Binder swaps against a high-potential iron-sulfur protein

The target is a high-potential iron-sulfur protein from Pseudomonadota.

Target sequence: MVSRRNFVKLAAVSASVPLLGQVSLSASAAEKVPADDPAALSLKYVEVASDATRTDKGGVAGADQICGNCRFYADSDTPDWGGCVLFQNRLVAKGGWCVGWVPAT

Starting minibinder sequence: RIEEAKRLVKKVMKLAKDKPIYQPVLATLASMIEDIEASGDEDSPEAMKLLDAIFDVLEELYDMAENS

Predicted complex (target, then binder):
Amino acid sequence: MVSRRNFVKLAAVSASVPLLGQVSLSASAAEKVPADDPAALSLKYVEVASDATRTDKGGVAGADQICGNCRFYADSDTPDWGGCVLFQNRLVAKGGWCVGWVPAT
Amino acid sequence: RIEEAKRLVKKVMKLAKDKPIYQPVLATLASMIEDIEASGDEDSPEAMKLLDAIFDVLEELYDMAENS
Repeated sequence: MVSRRNFVKLAAVSASVPLLGQVSLSASAAEKVPADDPAALSLKYVEVASDATRTDKGGVAGADQICGNCRFYADSDTPDWGGCVLFQNRLVAKGGWCVGWVPAT
Repeated sequence: RIEEAKRLVKKVMKLAKDKPIYQPVLATLASMIEDIEASGDEDSPEAMKLLDAIFDVLEELYDMAENS
């Protein structure tokens, strides 16, 4: 009863692996962000970071920025893909990028 | 801090209200801000780092929506 609100909103980082003690019940297994997703379009998400024009940010050179070192990224059980909070915890390519990138450190 | 984030997300939503591709990500950011506020833990180091990251994304969205 007490945590349901959080799960609904975060839908689950989840989505990837309930084994971390949080299932979004989600009927929805984690899915990869589709290319036509409005959030992906708004943040200019690419699955290959070198396809994007990346400017320096937060003390990190644009060429070093990938989803895998982004603040919002979480590793998943799917190799080379992880959940991104900005995309409702759907999977993004670890080597991808979007304009929402923020350094993890 | 949390109040500033709430003001900024509303400002970007208003700026981008006629640009539907920005609305889902803005709704996600607004929900993250509401979750932080509801936790009562908005002064924790983790919450403050998350708010900083949310600010950075909102500023990028603001710049893109303003220039689009």

All the structures here are computed models, so every effect on binding is a prediction, not a measurement.

1. Q: In the binder's second helix, I21 rests against target S42 and T28 hydrogen-bonds to target Q88. What does I21L+T28N do? A: Predicted affinity decreases. L21 lies against target P38 and L41, while N28 bonds to the backbone of target V85 and L86 instead of Q88. Binder V25 gains a contact with target A39, but binder L50 loses target R71. The new contacts may not make up for the lost ones, though neither swap can be blamed alone. The starting design remains the parent sequence.

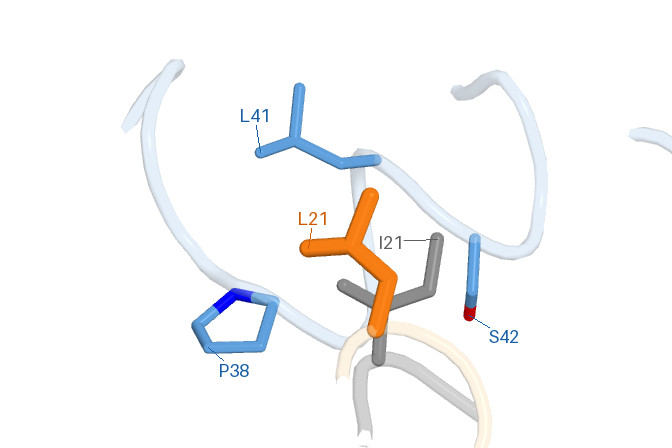
Binder swap I21L beside target P38, L41 and S42, with the old side chain gray, the new one orange and the target's residues blue. Here and below, any dashes link polar atoms that lie close in one sampled model; the text follows the consensus of the predictions, so the two can differ.

2. Q: Binder V25, in the second helix, sits against target L43, and binder E46, in the third, only grazes target R71. How does V25E+E46D fare? A: It is predicted to diminish binding sharply. The mutant has no reliable docked position, so its contacts cannot be read. A plausible cause is the charge at position 25, since a carboxylate pressed against leucine gives up water without gaining a partner. Both swaps are dropped.

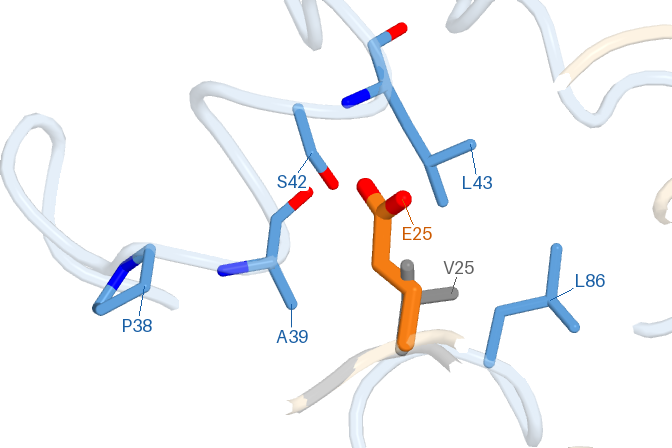
Binder swap V25E overlaid on the parent's pose, near target A39, S42, L43 and L86.

3. Q: What about V25F+D35L, which replaces the same valine beside target L43 and a second-helix aspartate with no lasting target contact? A: This mutant comes out far behind in the prediction, and where it would sit is uncertain. Phenylalanine keeps position 25 nonpolar, but its ring may be too large for the space. Losing the charge at binder position 35 could also contribute. The parent sequence stands.

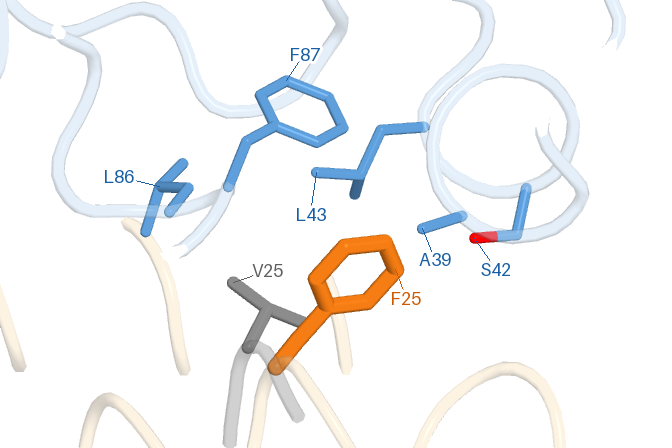
Binder swap V25F among target A39, S42, L43, L86 and F87.

4. Q: Two leucines in the binder's third helix meet the target, L50 at R71 and L61 at L43. What follows from L50F+L61N? A: Predicted affinity decreases steeply, and the model cannot place the binder with any assurance. Asparagine probably spoils the nonpolar pairing with target L43, and a rigid ring may fit poorly at binder position 50. Either could be enough, and neither is kept.

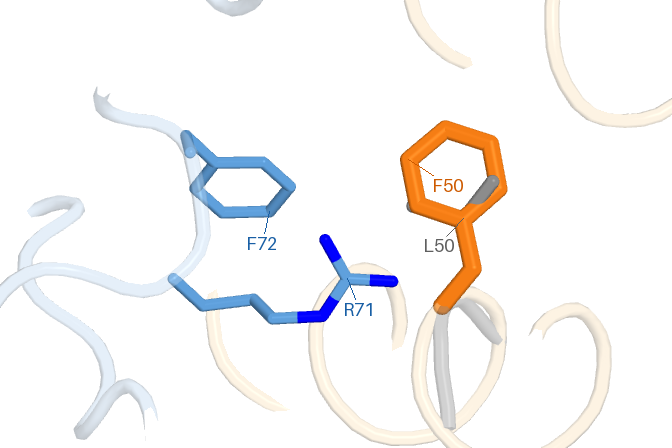
Binder swap L50F overlaid on the parent's pose, beside target R71 and F72.

5. Q: Binder M32, in the second helix, leans on target F72 and V85, while binder L50 meets target R71. What is the effect of M32W+L50I? A: The pair is predicted to weaken binding greatly, leaving no dependable model of the complex. Tryptophan is much bulkier than methionine, and isoleucine branches close to the backbone, so both may have trouble fitting this part of the target. The parent sequence is unchanged.

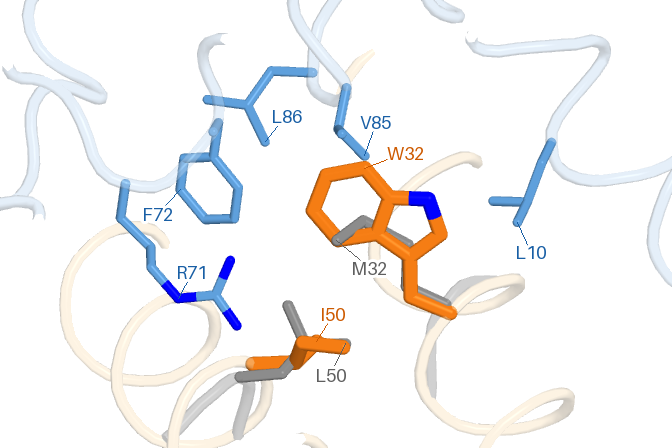
Binder swaps M32W+L50I overlaid on the parent's pose, with target R71, F72, V85 and L86.

6. Q: Neither S31 in the binder's second helix nor K49 in its third keeps a contact with the target. Does S31H+K49R matter? A: Predicted affinity stays about level. H31 remains out of contact, and R49 merely brushes target T105. Arginine preserves lysine's charge, and neither side chain seems to engage enough surface to count. The swaps are set aside.

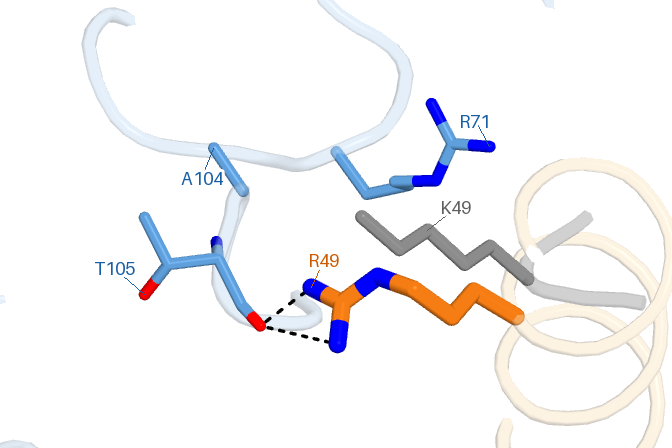
Binder swap K49R near target R71, A104 and T105.

7. Q: In the binder's third helix, L50 touches target R71 and F55 has no regular target partner. What happens with L50M+F55M? A: The mutant is predicted to boost binding. M50 reaches target F72, while M55 stays off the interface. Binder K49 now lies against target R71, and binder V25 adds target A39. A flexible, unbranched methionine may settle against the aromatic ring more easily than leucine, although M55 could help indirectly. This mutant becomes the parent sequence.

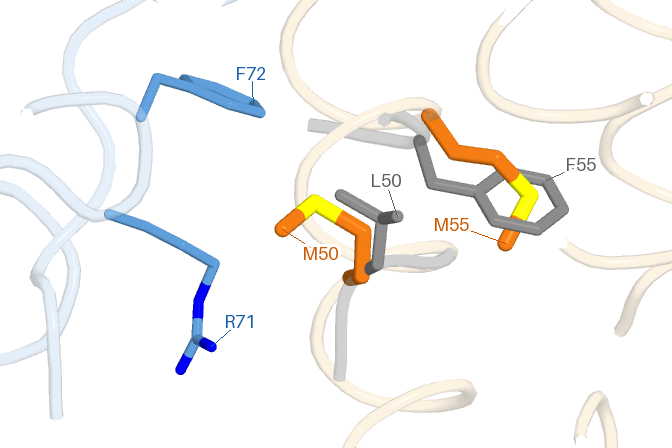
Binder swaps L50M+F55M, with target R71 and F72.

8. Q: Binder K17 is in a loop without a stable target contact, and binder I21 now touches target P38, L41 and S42. How does K17R+I21L compare? A: It comes out ahead in the prediction. L21 meets the same target residues, and R17 gains no partner, so the contacts do not explain the gain. Leucine generally suits a helix better than isoleucine, but I21L was also part of mutant 1, which fell behind, and its own contribution is unclear. Both swaps enter the parent sequence.

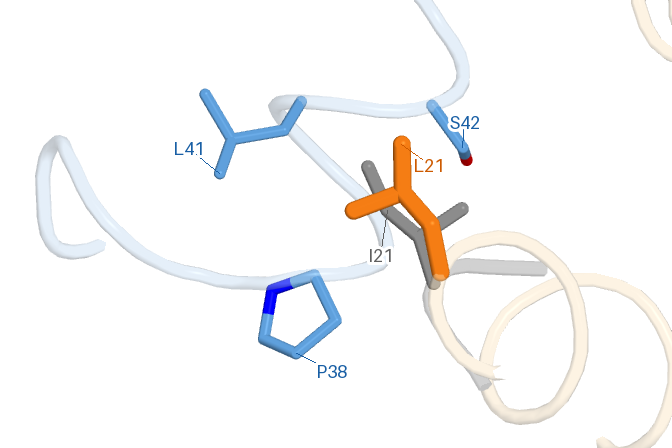
Binder swap I21L against target P38, L41 and S42.

9. Q: Binder L21 covers target P38, L41 and S42, and binder V25 fits against target A39 and L43. Where does L21F+V25Q lead? A: To a large decrease in predicted affinity. F21 loses target P38, and Q25 trades both nonpolar partners for contact and a hydrogen bond with target S42. Elsewhere, binder Y22 leaves target S42, binder M50 leaves target R71, and binder A53 shifts from target V102 to R71. The new hydrogen bond seems a poor exchange for nonpolar packing, even with binder M32 reaching target L86. Neither swap is retained.

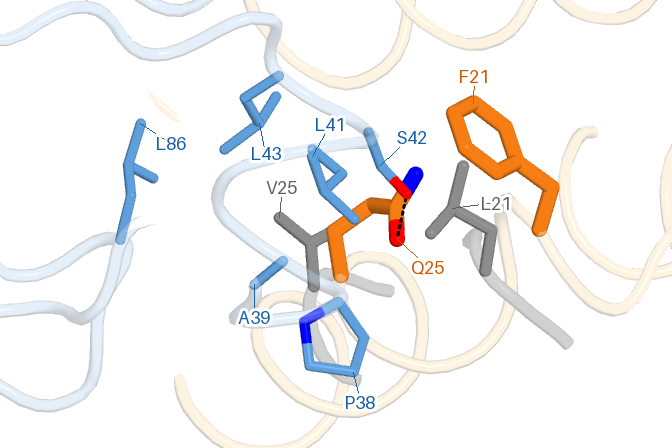
Binder swaps L21F+V25Q, with target P38, A39, L41, S42 and L43.

10. Q: With binder V25 against target A39 and L43, and binder M50 against target R71 and F72, what does V25A+M50E bring? A: It is predicted to weaken binding. A25 keeps only target L43, and E50 forms a salt bridge with target R71 but gives up F72. Some neighbors find new contacts, yet binder L21, Y22 and L61 lose target P38, S42 and L43, respectively. Alanine probably underfills its space, and an exposed salt bridge may not repay the lost packing. The parent sequence carries on.

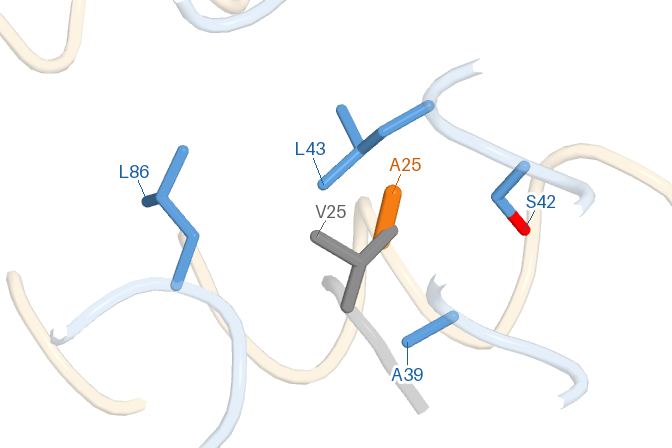
Binder swap V25A near target A39, S42, L43 and L86.

11. Q: K10, in the binder's first helix, has no persistent target contact, and L29, in its second, just skims target L86. What comes of K10R+L29I? A: Predicted affinity increases. R10 stays clear of the target and I29 still only skims L86, but nearby binder M32 now rests on that leucine too. A small adjustment in the binder's packing might be responsible, though the swapped residues' own contacts offer no explanation. The mutant takes over as the parent sequence.

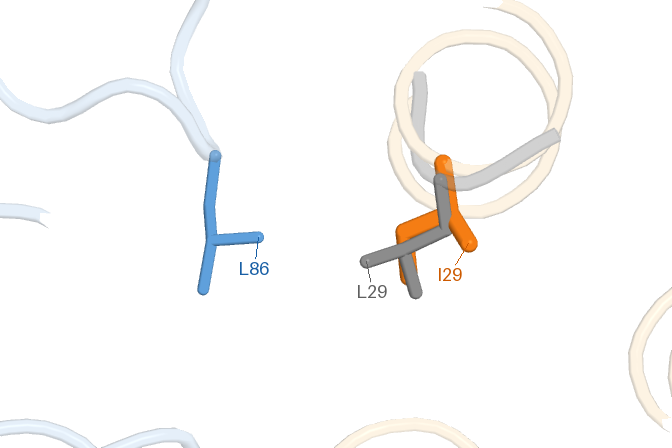
Binder swap L29I beside target L86.

12. Q: In the binder's second helix, Q23 has no fixed target partner, while T28 touches target L86 and hydrogen-bonds to Q88. What does Q23H+T28N change? A: The prediction puts it roughly even with the parent sequence. H23 finds no partner. N28 bonds to the backbone of target V85 and L86 and lies against Q88, while binder M50 loses target R71. One polar arrangement appears to stand in for another, and the swaps are not adopted.

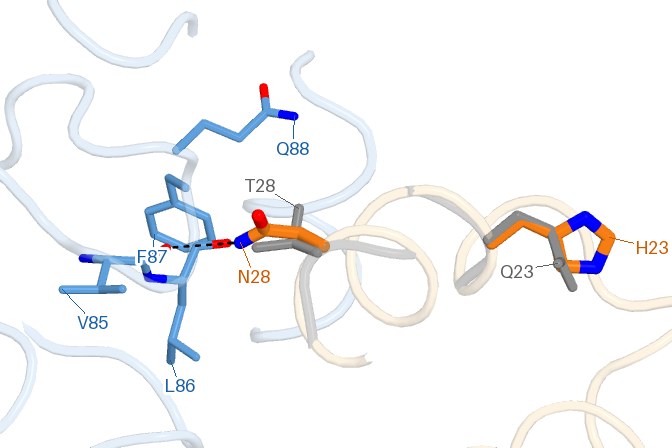
Binder swaps Q23H+T28N, with target V85, L86, F87 and Q88.

13. Q: Binder V25 contacts target A39 and L43, whereas binder E46 is now out of regular contact. What is the result of V25G+E46L? A: The mutant is predicted to diminish binding severely. L46 stays off the target. The backbones of binder G25 and L21 hydrogen-bond to target S42, and binder M50 gains target V85. However, position 25 loses its packing, as do binder L21 at target P38 and S42 and binder Y22 at S42. Glycine leaves nothing to fill the space and tends to loosen a helix, which likely contributes. The parent sequence stays.

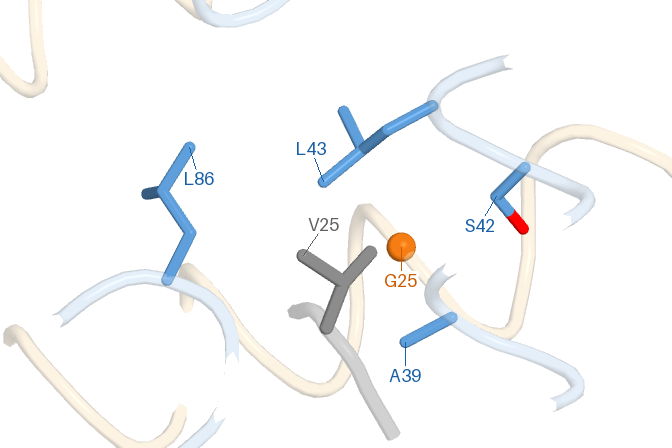
Binder swap V25G near target A39, S42, L43 and L86.

14. Q: E3, in the binder's first helix, does not engage the target, and binder T28 meets target L86 and Q88. How does E3H+T28N turn out? A: Predicted affinity is essentially unchanged. H3 makes no contact. N28 bonds to both target Q88 and the backbone of L86, while binder M50 again loses target R71. An added hydrogen bond need not help, perhaps because these groups must first give up bonds to water. Neither swap goes forward.

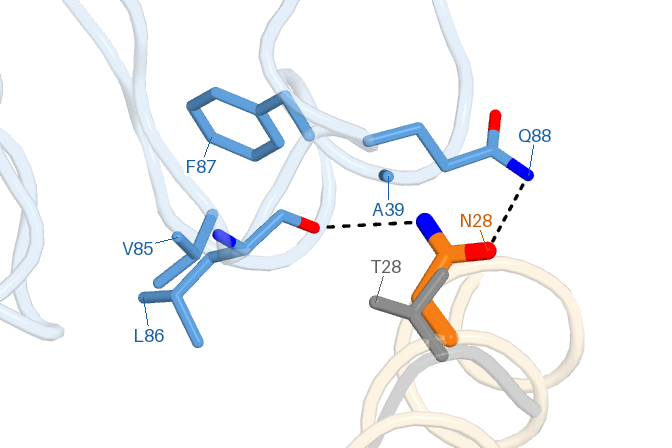
Binder swap T28N near target V85, L86, F87 and Q88.

15. Q: What if T28N+D52R replaces that threonine at target L86 and Q88, along with an aspartate in the binder's third helix that holds no target contact? A: The mutant comes out behind in the prediction. N28 bonds only to the backbone of target L86, and R52 has no partner. Since T28N was tolerated in mutants 12 and 14, the charge reversal at binder position 52 is a suspect. So is the loss of contact with target Q88, which those mutants kept and mutant 1 did not. The parent sequence is retained.

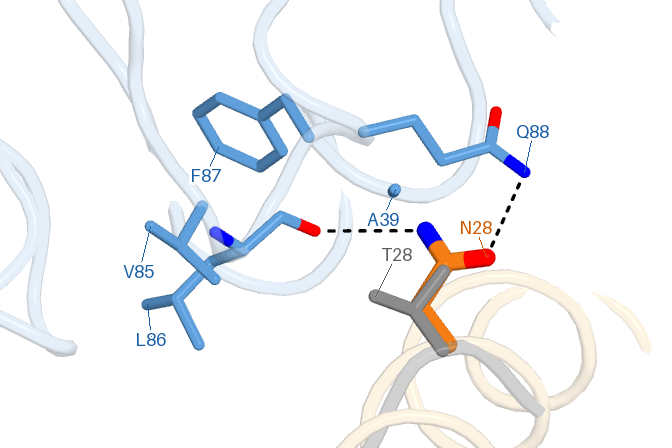
Binder swap T28N with target A39, V85, L86 and Q88.

16. Q: Binder E3 makes no target contact, and binder I29 lightly brushes target L86. What does E3H+I29L do? A: It is predicted to leave binding much the same. H3 stays away, and L29 brushes the same leucine, although binder M32 and V57 both lose contact with it. Restoring leucine at little apparent cost suggests that isoleucine was not the whole reason for mutant 11's gain. The parent sequence keeps I29.

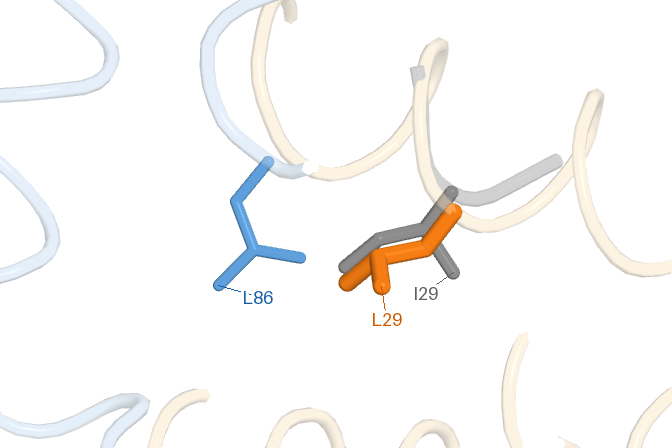
Binder swap I29L next to target L86.

The best design overall is mutant 11, which carries K10R+K17R+I21L+L29I+L50M+F55M and comes out far ahead of the starting design in the prediction, with a confidently modeled interface.

Final sequence: RIEEAKRLVRKVMKLARDKPLYQPVLATIASMIEDIEASGDEDSPEAMKMLDAIMDVLEELYDMAENS

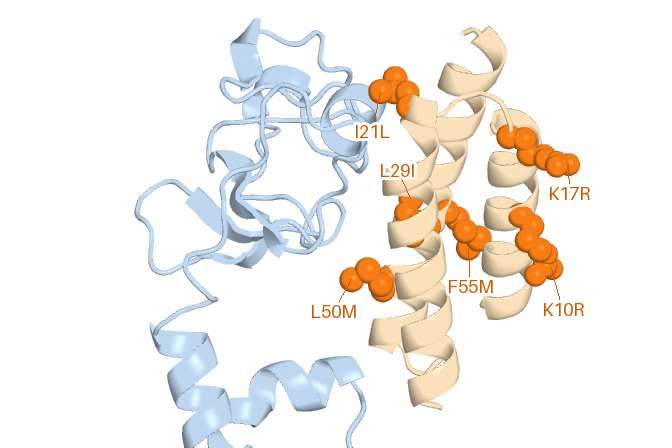
The whole final complex, with the target pale blue, the binder pale orange and the side chains that differ from the start as orange spheres.

For this target, the predictions favor a largely nonpolar face built from the binder's second and third helices. At one end, binder L21, Y22, P24 and V25 cover the target helix from P38 to L43, with binder L61 also on target L43 and binder M64 on target K44 and V99. Position 25 appears to need a compact nonpolar side chain such as valine. Every mutant with a charged, polar, larger or smaller residue there falls behind, though each also carries a second swap.

Around target F72, the predictions favor flexible methionines at binder positions 32 and 50, beside the small A53 and V57. Together these residues also reach target R71, V85, L86, G100 and V102. Binder position 28 suits a small polar residue that stays in touch with target Q88, and asparagine shows no advantage over threonine.

The models argue against large aromatic rings at binder positions 21, 25, 32 and 50, against a polar residue at 61, and against giving up nonpolar packing for a single hydrogen bond or salt bridge. Because all the swaps come in pairs, these preferences remain inferences.